# An antibody against the arginine loop of BEM2

An arginine on a surface loop marks this site on BEM2/IPL2, a GTPase-activating protein from Saccharomyces cerevisiae. The helices around it offer a mixture of charged and hydrophobic side chains.

The target sequence is: VPLEDVCERENTLIPTIVVKLLEEIELRGLDEVGLYRIPGSIGSINALKNAFDEEGATDNSFTLEDDRWFEVNAIAGCFKMYLRELPDSLFSHAMVNDFTDLAIKYKAHAMVNEEYKRMMNELLQKLPTCYYQTLKRIVFHLNKVHQHVVNNKMDASNLAIVFSMSFINQEDLANSMGSRLGAVQTILQDFIKNPNDYF

The binder is an antibody Fv, which starts as: VH: EVQLVQSGAEVKKPGATVKISCKVSGYTFTDYYIHWVQQAPGKGLEWMGWINPESGDTSYNQKFKDKATITADKSTDTAYMELSSLRSEDTAVYFCARGYHEDWFDPWGQGTLVTVSS VL: DIQMTQSPSSVSASVGDRVTITCKASQDIRSNVAWYQQKPGKAPKLLIYAASSLQSGVPSRFSGSGSGTDFTLTISSLQPEDFATYYCQQYFEYTFGGGTKVEIK

Predicted complex (target, then binder):
Amino acid sequence: VPLEDVCERENTLIPTIVVKLLEEIELRGLDEVGLYRIPGSIGSINALKNAFDEEGATDNSFTLEDDRWFEVNAIAGCFKMYLRELPDSLFSHAMVNDFTDLAIKYKAHAMVNEEYKRMMNELLQKLPTCYYQTLKRIVFHLNKVHQHVVNNKMDASNLAIVFSMSFINQEDLANSMGSRLGAVQTILQDFIKNPNDYF
Amino acid sequence: EVQLVQSGAEVKKPGATVKISCKVSGYTFTDYYIHWVQQAPGKGLEWMGWINPESGDTSYNQKFKDKATITADKSTDTAYMELSSLRSEDTAVYFCARGYHEDWFDPWGQGTLVTVSS
Amino acid sequence: DIQMTQSPSSVSASVGDRVTITCKASQDIRSNVAWYQQKPGKAPKLLIYAASSLQSGVPSRFSGSGSGTDFTLTISSLQPEDFATYYCQQYFEYTFGGGTKVEIK
Repeated sequence: VPLEDVCERENTLIPTIVVKLLEEIELRGLDEVGLYRIPGSIGSINALKNAFDEEGATDNSFTLEDDRWFEVNAIAGCFKMYLRELPDSLFSHAMVNDFTDLAIKYKAHAMVNEEYKRMMNELLQKLPTCYYQTLKRIVFHLNKVHQHVVNNKMDASNLAIVFSMSFINQEDLANSMGSRLGAVQTILQDFIKNPNDYF
Repeated sequence: EVQLVQSGAEVKKPGATVKISCKVSGYTFTDYYIHWVQQAPGKGLEWMGWINPESGDTSYNQKFKDKATITADKSTDTAYMELSSLRSEDTAVYFCARGYHEDWFDPWGQGTLVTVSS
Repeated sequence: DIQMTQSPSSVSASVGDRVTITCKASQDIRSNVAWYQQKPGKAPKLLIYAASSLQSGVPSRFSGSGSGTDFTLTISSLQPEDFATYYCQQYFEYTFGGGTKVEIK
């Protein structure tokens, strides 16, 4: 289901599933060694996804405070699965080349950091509201994970590698032969380290 | 063109150590994981582990965690796998492959035959 | 661990035949499946990713289908160069199927 349709249906700026999953990870998962890198059990991930589809869609009382959801890596895995199964990536198909072209120029030393940040902010302002707000929520979450790197061993570069496939469609990746993937990693790493520069 | 080029075949005695290299070209080495896969003679494929060349982080199949050590050298765009305490059942072709986090492998190196015999 | 059960273990077929190879996962892996072709003495080659997406440069006679636990690789009209062993892989934990050897009569 497209991100905008979910937010419209729920009358929210960010999908409810995203908020609930990230809140739970922030509550009890930030010190988990290898968070997002170590897979949760796929059975638990599928069960949680199905529970959201069946129980959480219309029930405000749905909660992750349940013994079924004890495994933090399954909650993290469900979030990764949700993002990867979105029909459009978080940079949107319409704008992904604009984002990545900017980062490619920056990586090639064709602009200074101040100019890069200014132009990146301009691109972010062009995103539809639900894309922007969802991206913002995710970036501040990943910044919190990054702040716990001493315990969880997940720095910004590791997190950028884990999540970059959620920001570029498989079709766009196949066409780029990896160059746009490196650009997405550069963008995400900067966002994770410096969220207040952009959001 | 993306290429992964592995070191040549090795013949070793039981108890020896071997270090296989996998040199990449045609892409930014630190943007992808390098995976290692074992194929015993006449057998199928078995995943051994991966390395993130940027951070040096690794993950291993439990079966190989005491046998294999995976490393990377960012200055030469080369990944390595060292196999220790070789036994005859370690005789196999070993492949490196480029992959991303929880994704498929493409491309693969040409493979390195390691033969362990008395 | 997620196990991948591949069948048949081998098949003999004539040029032009439709060949179907199946792979069953022990748990629901959604669409996290790749298919590889391996010719004798060569490295595996990616054919299909995400259960049904055809890799660039792979002939259109190859197709993949399925989701959940049951997956299929189909060669619509077998060619002499398709003599090879084929492997499915789930890439959540990187488990391969046992392989299917396709022999041309």

That arginine is target Arg37. Binder residues are labelled HC for the heavy chain or LC for the light chain, with sequential numbering along each instead of a standard antibody scheme. Every structure and effect described here comes from a computer prediction, and none is measured. Each trial alters the current lead, initially the starting design.

## HC CDR3 and LC CDR1 against the helices

Problem. Suppose we can only afford variants predicted to bind better. Does HC W104N qualify?

Solution. It doesn't; predicted binding falls sharply. HC Trp104 rests against target Met165 and Gln170, and with asparagine the binder can no longer be placed reliably. A small amide probably cannot replace the broad surface of the indole ring.

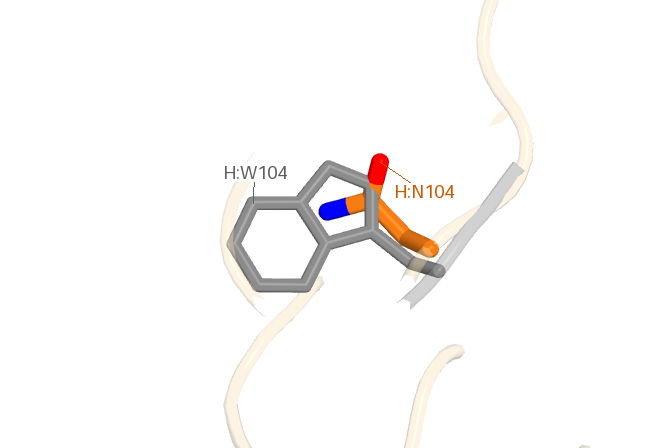
HC W104N, with the old binder laid onto the new pose, the old side chain gray and the new one orange; target residues, blue in the close-ups, are too distant to be drawn here. Each close-up shows one of several predicted models, with close polar atoms joined by dashes; the description keeps to bonds found in a majority of the models.

Problem. Following LC R30Y, how does the binder compare with the current lead?

Solution. It is predicted to bind far worse. LC Arg30 lies along target Met81 and Glu85 and forms a salt bridge with the latter. Tyrosine yields no dependable pose, suggesting that this bridge outweighs any repulsion between the arginine and nearby target Lys49.

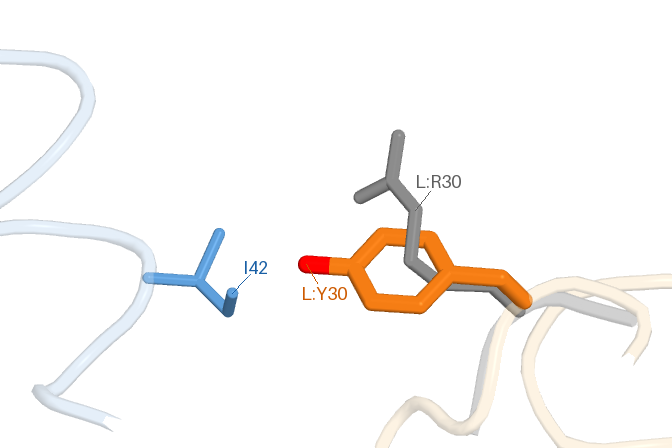
LC R30Y with target Ile42, the old binder superimposed on the new pose.

## HC CDR2 and LC CDR3 around the arginine loop

Problem. With HC S59Y, is binding tightened or loosened?

Solution. Tightened, by the look of the prediction, and this variant becomes the current lead. HC Ser59 has no consistent partner, whereas tyrosine reaches target Pro39. Aromatic rings pack well against proline, which plausibly explains the gain.

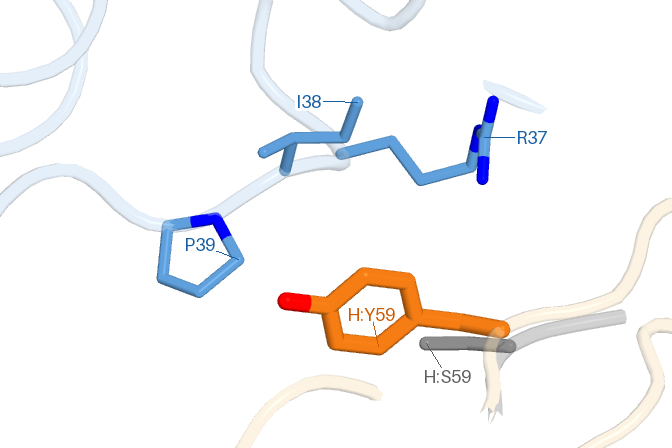
HC S59Y with target Arg37, Ile38 and Pro39.

Problem. Does LC F92V earn a place in a budget reserved for improvements?

Solution. No; computed binding drops steeply. LC Phe92 covers a hydrophobic patch formed by target Pro39, Ile42 and Ile45. Valine is also nonpolar but probably too short to span it, and the binder's position becomes uncertain.

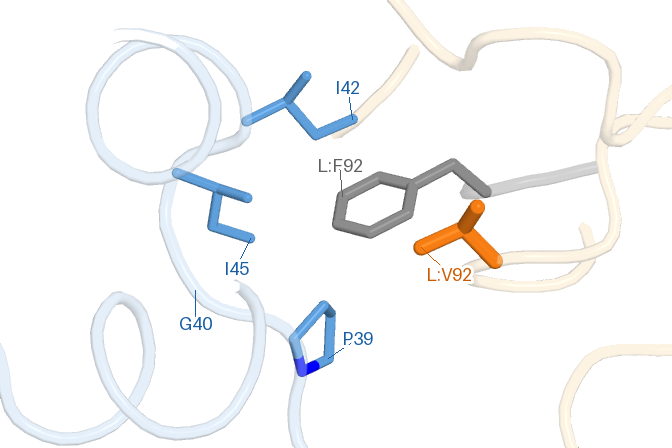
LC F92V with target Pro39, Gly40, Ile42 and Ile45.

Problem. How does HC D57Q measure up to the current lead?

Solution. Its expected binding is much weaker. In the current lead, HC Asp57 sits against target Arg37 in a salt bridge. Glutamine is longer and neutral, and either difference could explain why no convincing complex emerges.

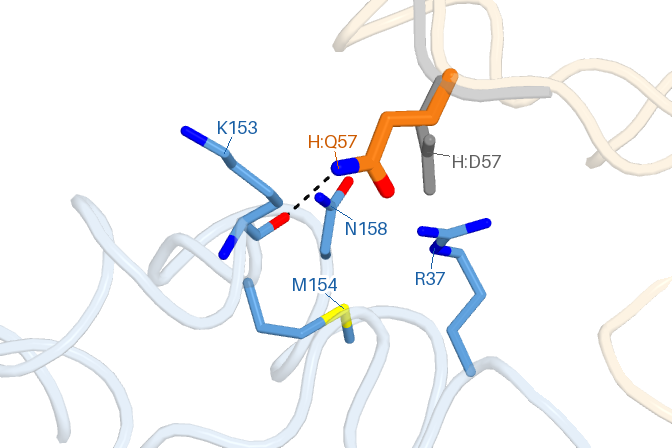
HC D57Q with target Arg37, Lys153, Met154 and Asn158.

Problem. Does HC D57G tighten the interaction or loosen it?

Solution. It loosens it greatly in the model, leaving the pose unresolved. Glycine removes the side chain that meets target Arg37. Since both a longer and a smaller neutral residue do badly, the carboxylate itself seems important.

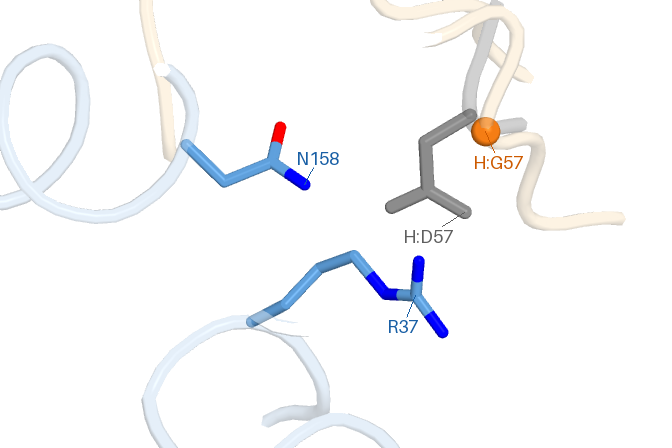
HC D57G with target Arg37 and Asn158.

Problem. If we pay only for stronger binding, does LC F92H make the cut?

Solution. It does; predicted binding rises, and the substitution joins HC S59Y in the current lead. Histidine keeps phenylalanine's packing against target Pro39 and Ile42, gives up Ile45, and hydrogen bonds to the backbone of Gly40. Unlike valine it preserves a flat ring, and its polar nitrogen appears to suit the exposed loop backbone.

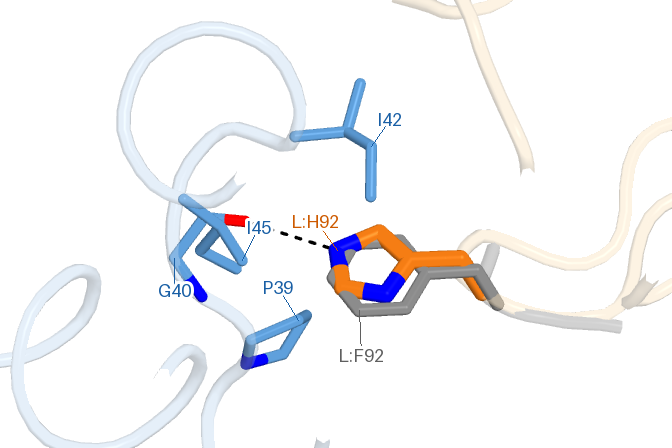
LC F92H with target Pro39, Gly40, Ile42 and Ile45.

## The CDR1 loops

Problem. After LC N32H, where does the binder stand against the current lead?

Solution. Far behind in predicted binding. LC Asn32 makes no lasting contact with the target, and the histidine variant has no trustworthy pose, so the contacts do not explain the loss.

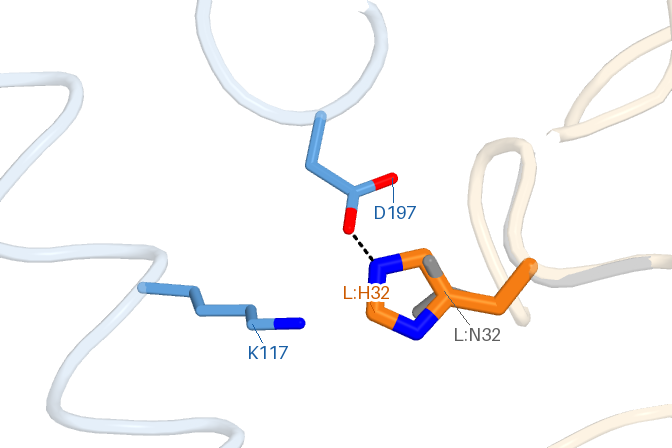
LC N32H with target Lys117 and Asp197, the old binder overlaid on the new pose.

Problem. Is binding tighter or looser with LC N32L?

Solution. Seemingly neither, as modelled, so the current lead keeps asparagine. Leucine adds packing against target Arg84. Elsewhere, HC Tyr32 and HC Tyr100 gain contact with target Leu173, and LC Arg30 is no longer close to target Lys49, but the HC His101 backbone loses its hydrogen bond to target Arg84. These shifts may cancel out.

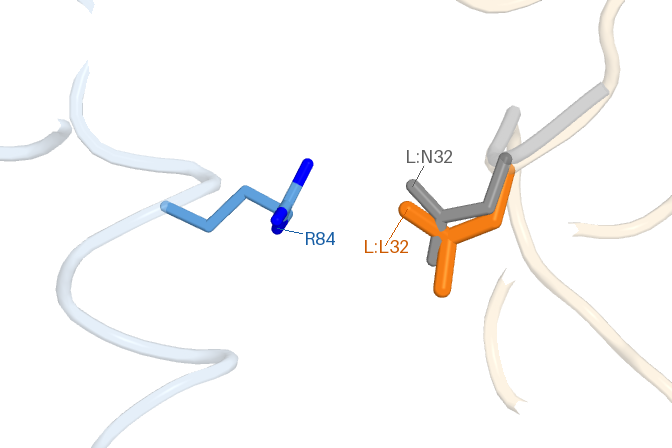
LC N32L with target Arg84.

Problem. With funds for improvements alone, would we order HC D31R?

Solution. We wouldn't; expected binding goes down. The HC Asp31 backbone hydrogen bonds to target Gln185. Arginine keeps that bond and adds others to Gln185 and the backbone of target Gly182, but brings its positive charge near target Lys107. Hydrogen bonds also vanish between HC Asp57 and target Asn158, HC Tyr100 and target Ser164, and the HC Glu102 backbone and target Arg84. Repulsion and these losses probably outweigh the local gains.

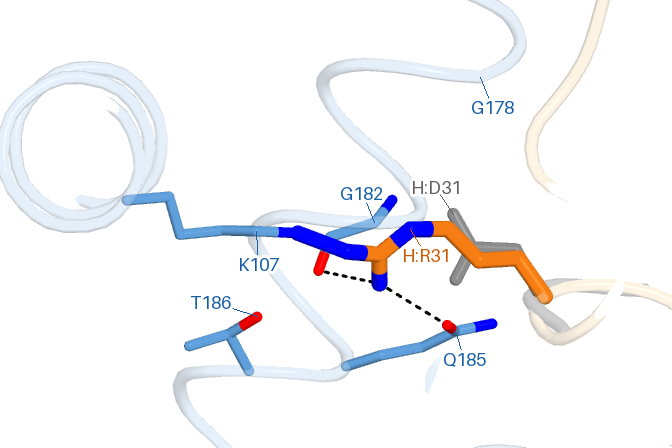
HC D31R with target Lys107, Gly182 and Gln185.

Problem. Following LC N32Y, how does binding compare with that of the current lead?

Solution. It is predicted to be better, and the substitution is carried forward. Where asparagine has no regular partner, tyrosine leans on target Arg84 and hydrogen bonds to Glu85. The gain comes although HC Tyr100 loses contacts with target Ser164 and Gln185, and LC Gln27 with target Gly43. Leucine also reaches Arg84 without benefit, and histidine's ring does badly, so tyrosine's far-reaching hydroxyl may make the difference.

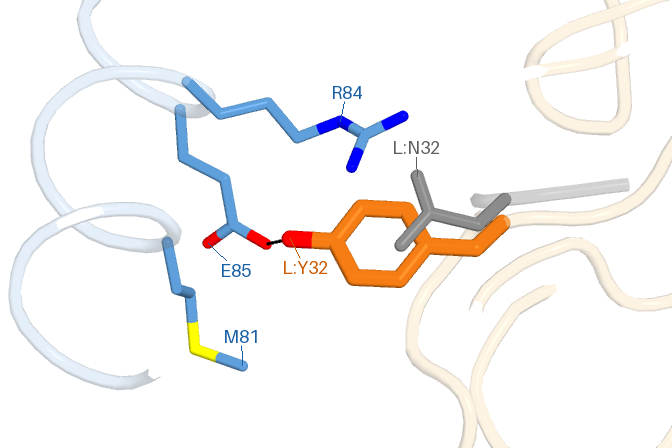
LC N32Y with target Met81, Arg84 and Glu85.

## The CDR3 loops and HC CDR1 along the helices

Problem. Does HC E102Y strengthen or weaken the hold on the target?

Solution. It weakens it severely, according to the prediction. HC Glu102 forms a salt bridge with target Lys80, while its backbone hydrogen bonds to target Arg84. With tyrosine no clear binding arrangement appears, presumably because a bulky neutral ring is a poor replacement for an acid at this basic patch.

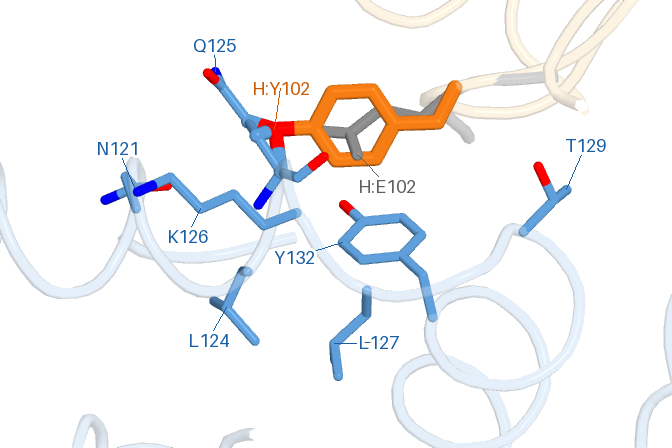
HC E102Y with target residues including Asn121, Gln125 and Tyr132, the old binder laid over the new pose.

Problem. Under the same budget rule, does HC D31L qualify?

Solution. No; modelled binding falls a long way, and the pose is unreliable. In the current lead, HC Asp31 hydrogen bonds to the backbone of target Gly182 and, through its own backbone, to Gln185. Leucine's side chain cannot hydrogen bond. Together with the arginine result, this suggests a preference for a small acidic residue.

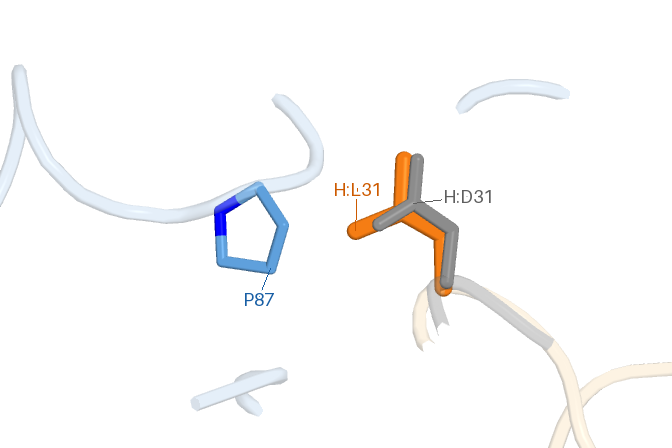
HC D31L with target Pro87, the old binder superimposed on the new pose.

Problem. How does LC Y91E fare beside the current lead?

Solution. It is expected to bind much worse, with no well-defined complex. LC Tyr91 only grazes target Arg84, so its contacts do not account for the drop. An acid near arginine looks attractive, but the ring may be supporting the antibody's own loops.

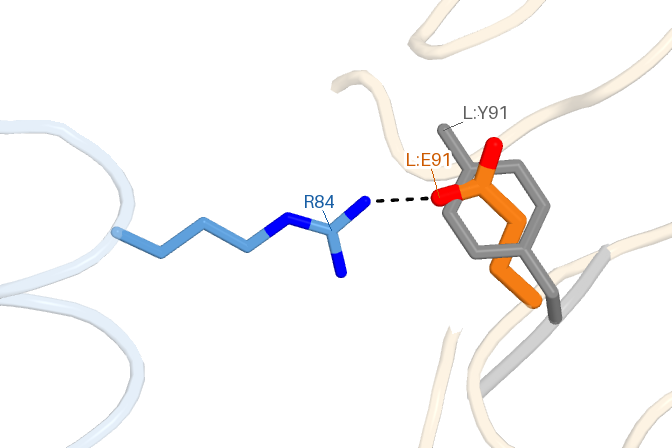
LC Y91E with target Arg84.

## The whole interface

The best design in the series combines HC S59Y with LC N32Y/F92H and is predicted to bind far better than the start, with a confidently modelled interface.

Its sequence is: VH: EVQLVQSGAEVKKPGATVKISCKVSGYTFTDYYIHWVQQAPGKGLEWMGWINPESGDTYYNQKFKDKATITADKSTDTAYMELSSLRSEDTAVYFCARGYHEDWFDPWGQGTLVTVSS VL: DIQMTQSPSSVSASVGDRVTITCKASQDIRSYVAWYQQKPGKAPKLLIYAASSLQSGVPSRFSGSGSGTDFTLTISSLQPEDFATYYCQQYHEYTFGGGTKVEIK

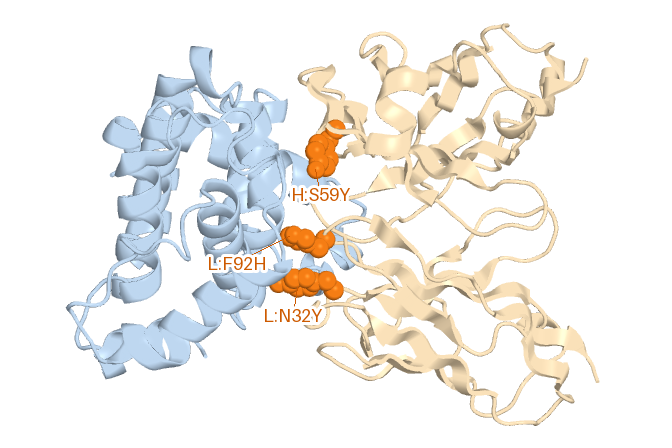
The final complex, with the target pale blue, the binder pale orange and the side chains of HC S59Y and LC N32Y/F92H as orange spheres.

What does this target want from a binder? The predictions favor complementary charges along its helices: acidic HC Glu102 and HC Asp103 facing target Lys80 and Arg84, and basic LC Arg30 facing target Glu85, though the case for HC Asp103 rests on contacts alone. They also favor short acids at HC Asp57, beside target Arg37 and Asn158, and at HC Asp31, beside target Gly182.

Around those charges, the predictions favor rings: HC Tyr59 on target Pro39, HC Trp104 on target Gln170, and the retained LC Tyr91. Rings that both pack and hydrogen bond are preferred at LC His92, by target Pro39 and Gly40, and at LC Tyr32, by target Arg84 and Glu85. The predictions argue against trading these rings for smaller nonaromatic side chains, neutralizing the paired charges, placing histidine at LC position 32, or bringing a positive charge near target Lys107.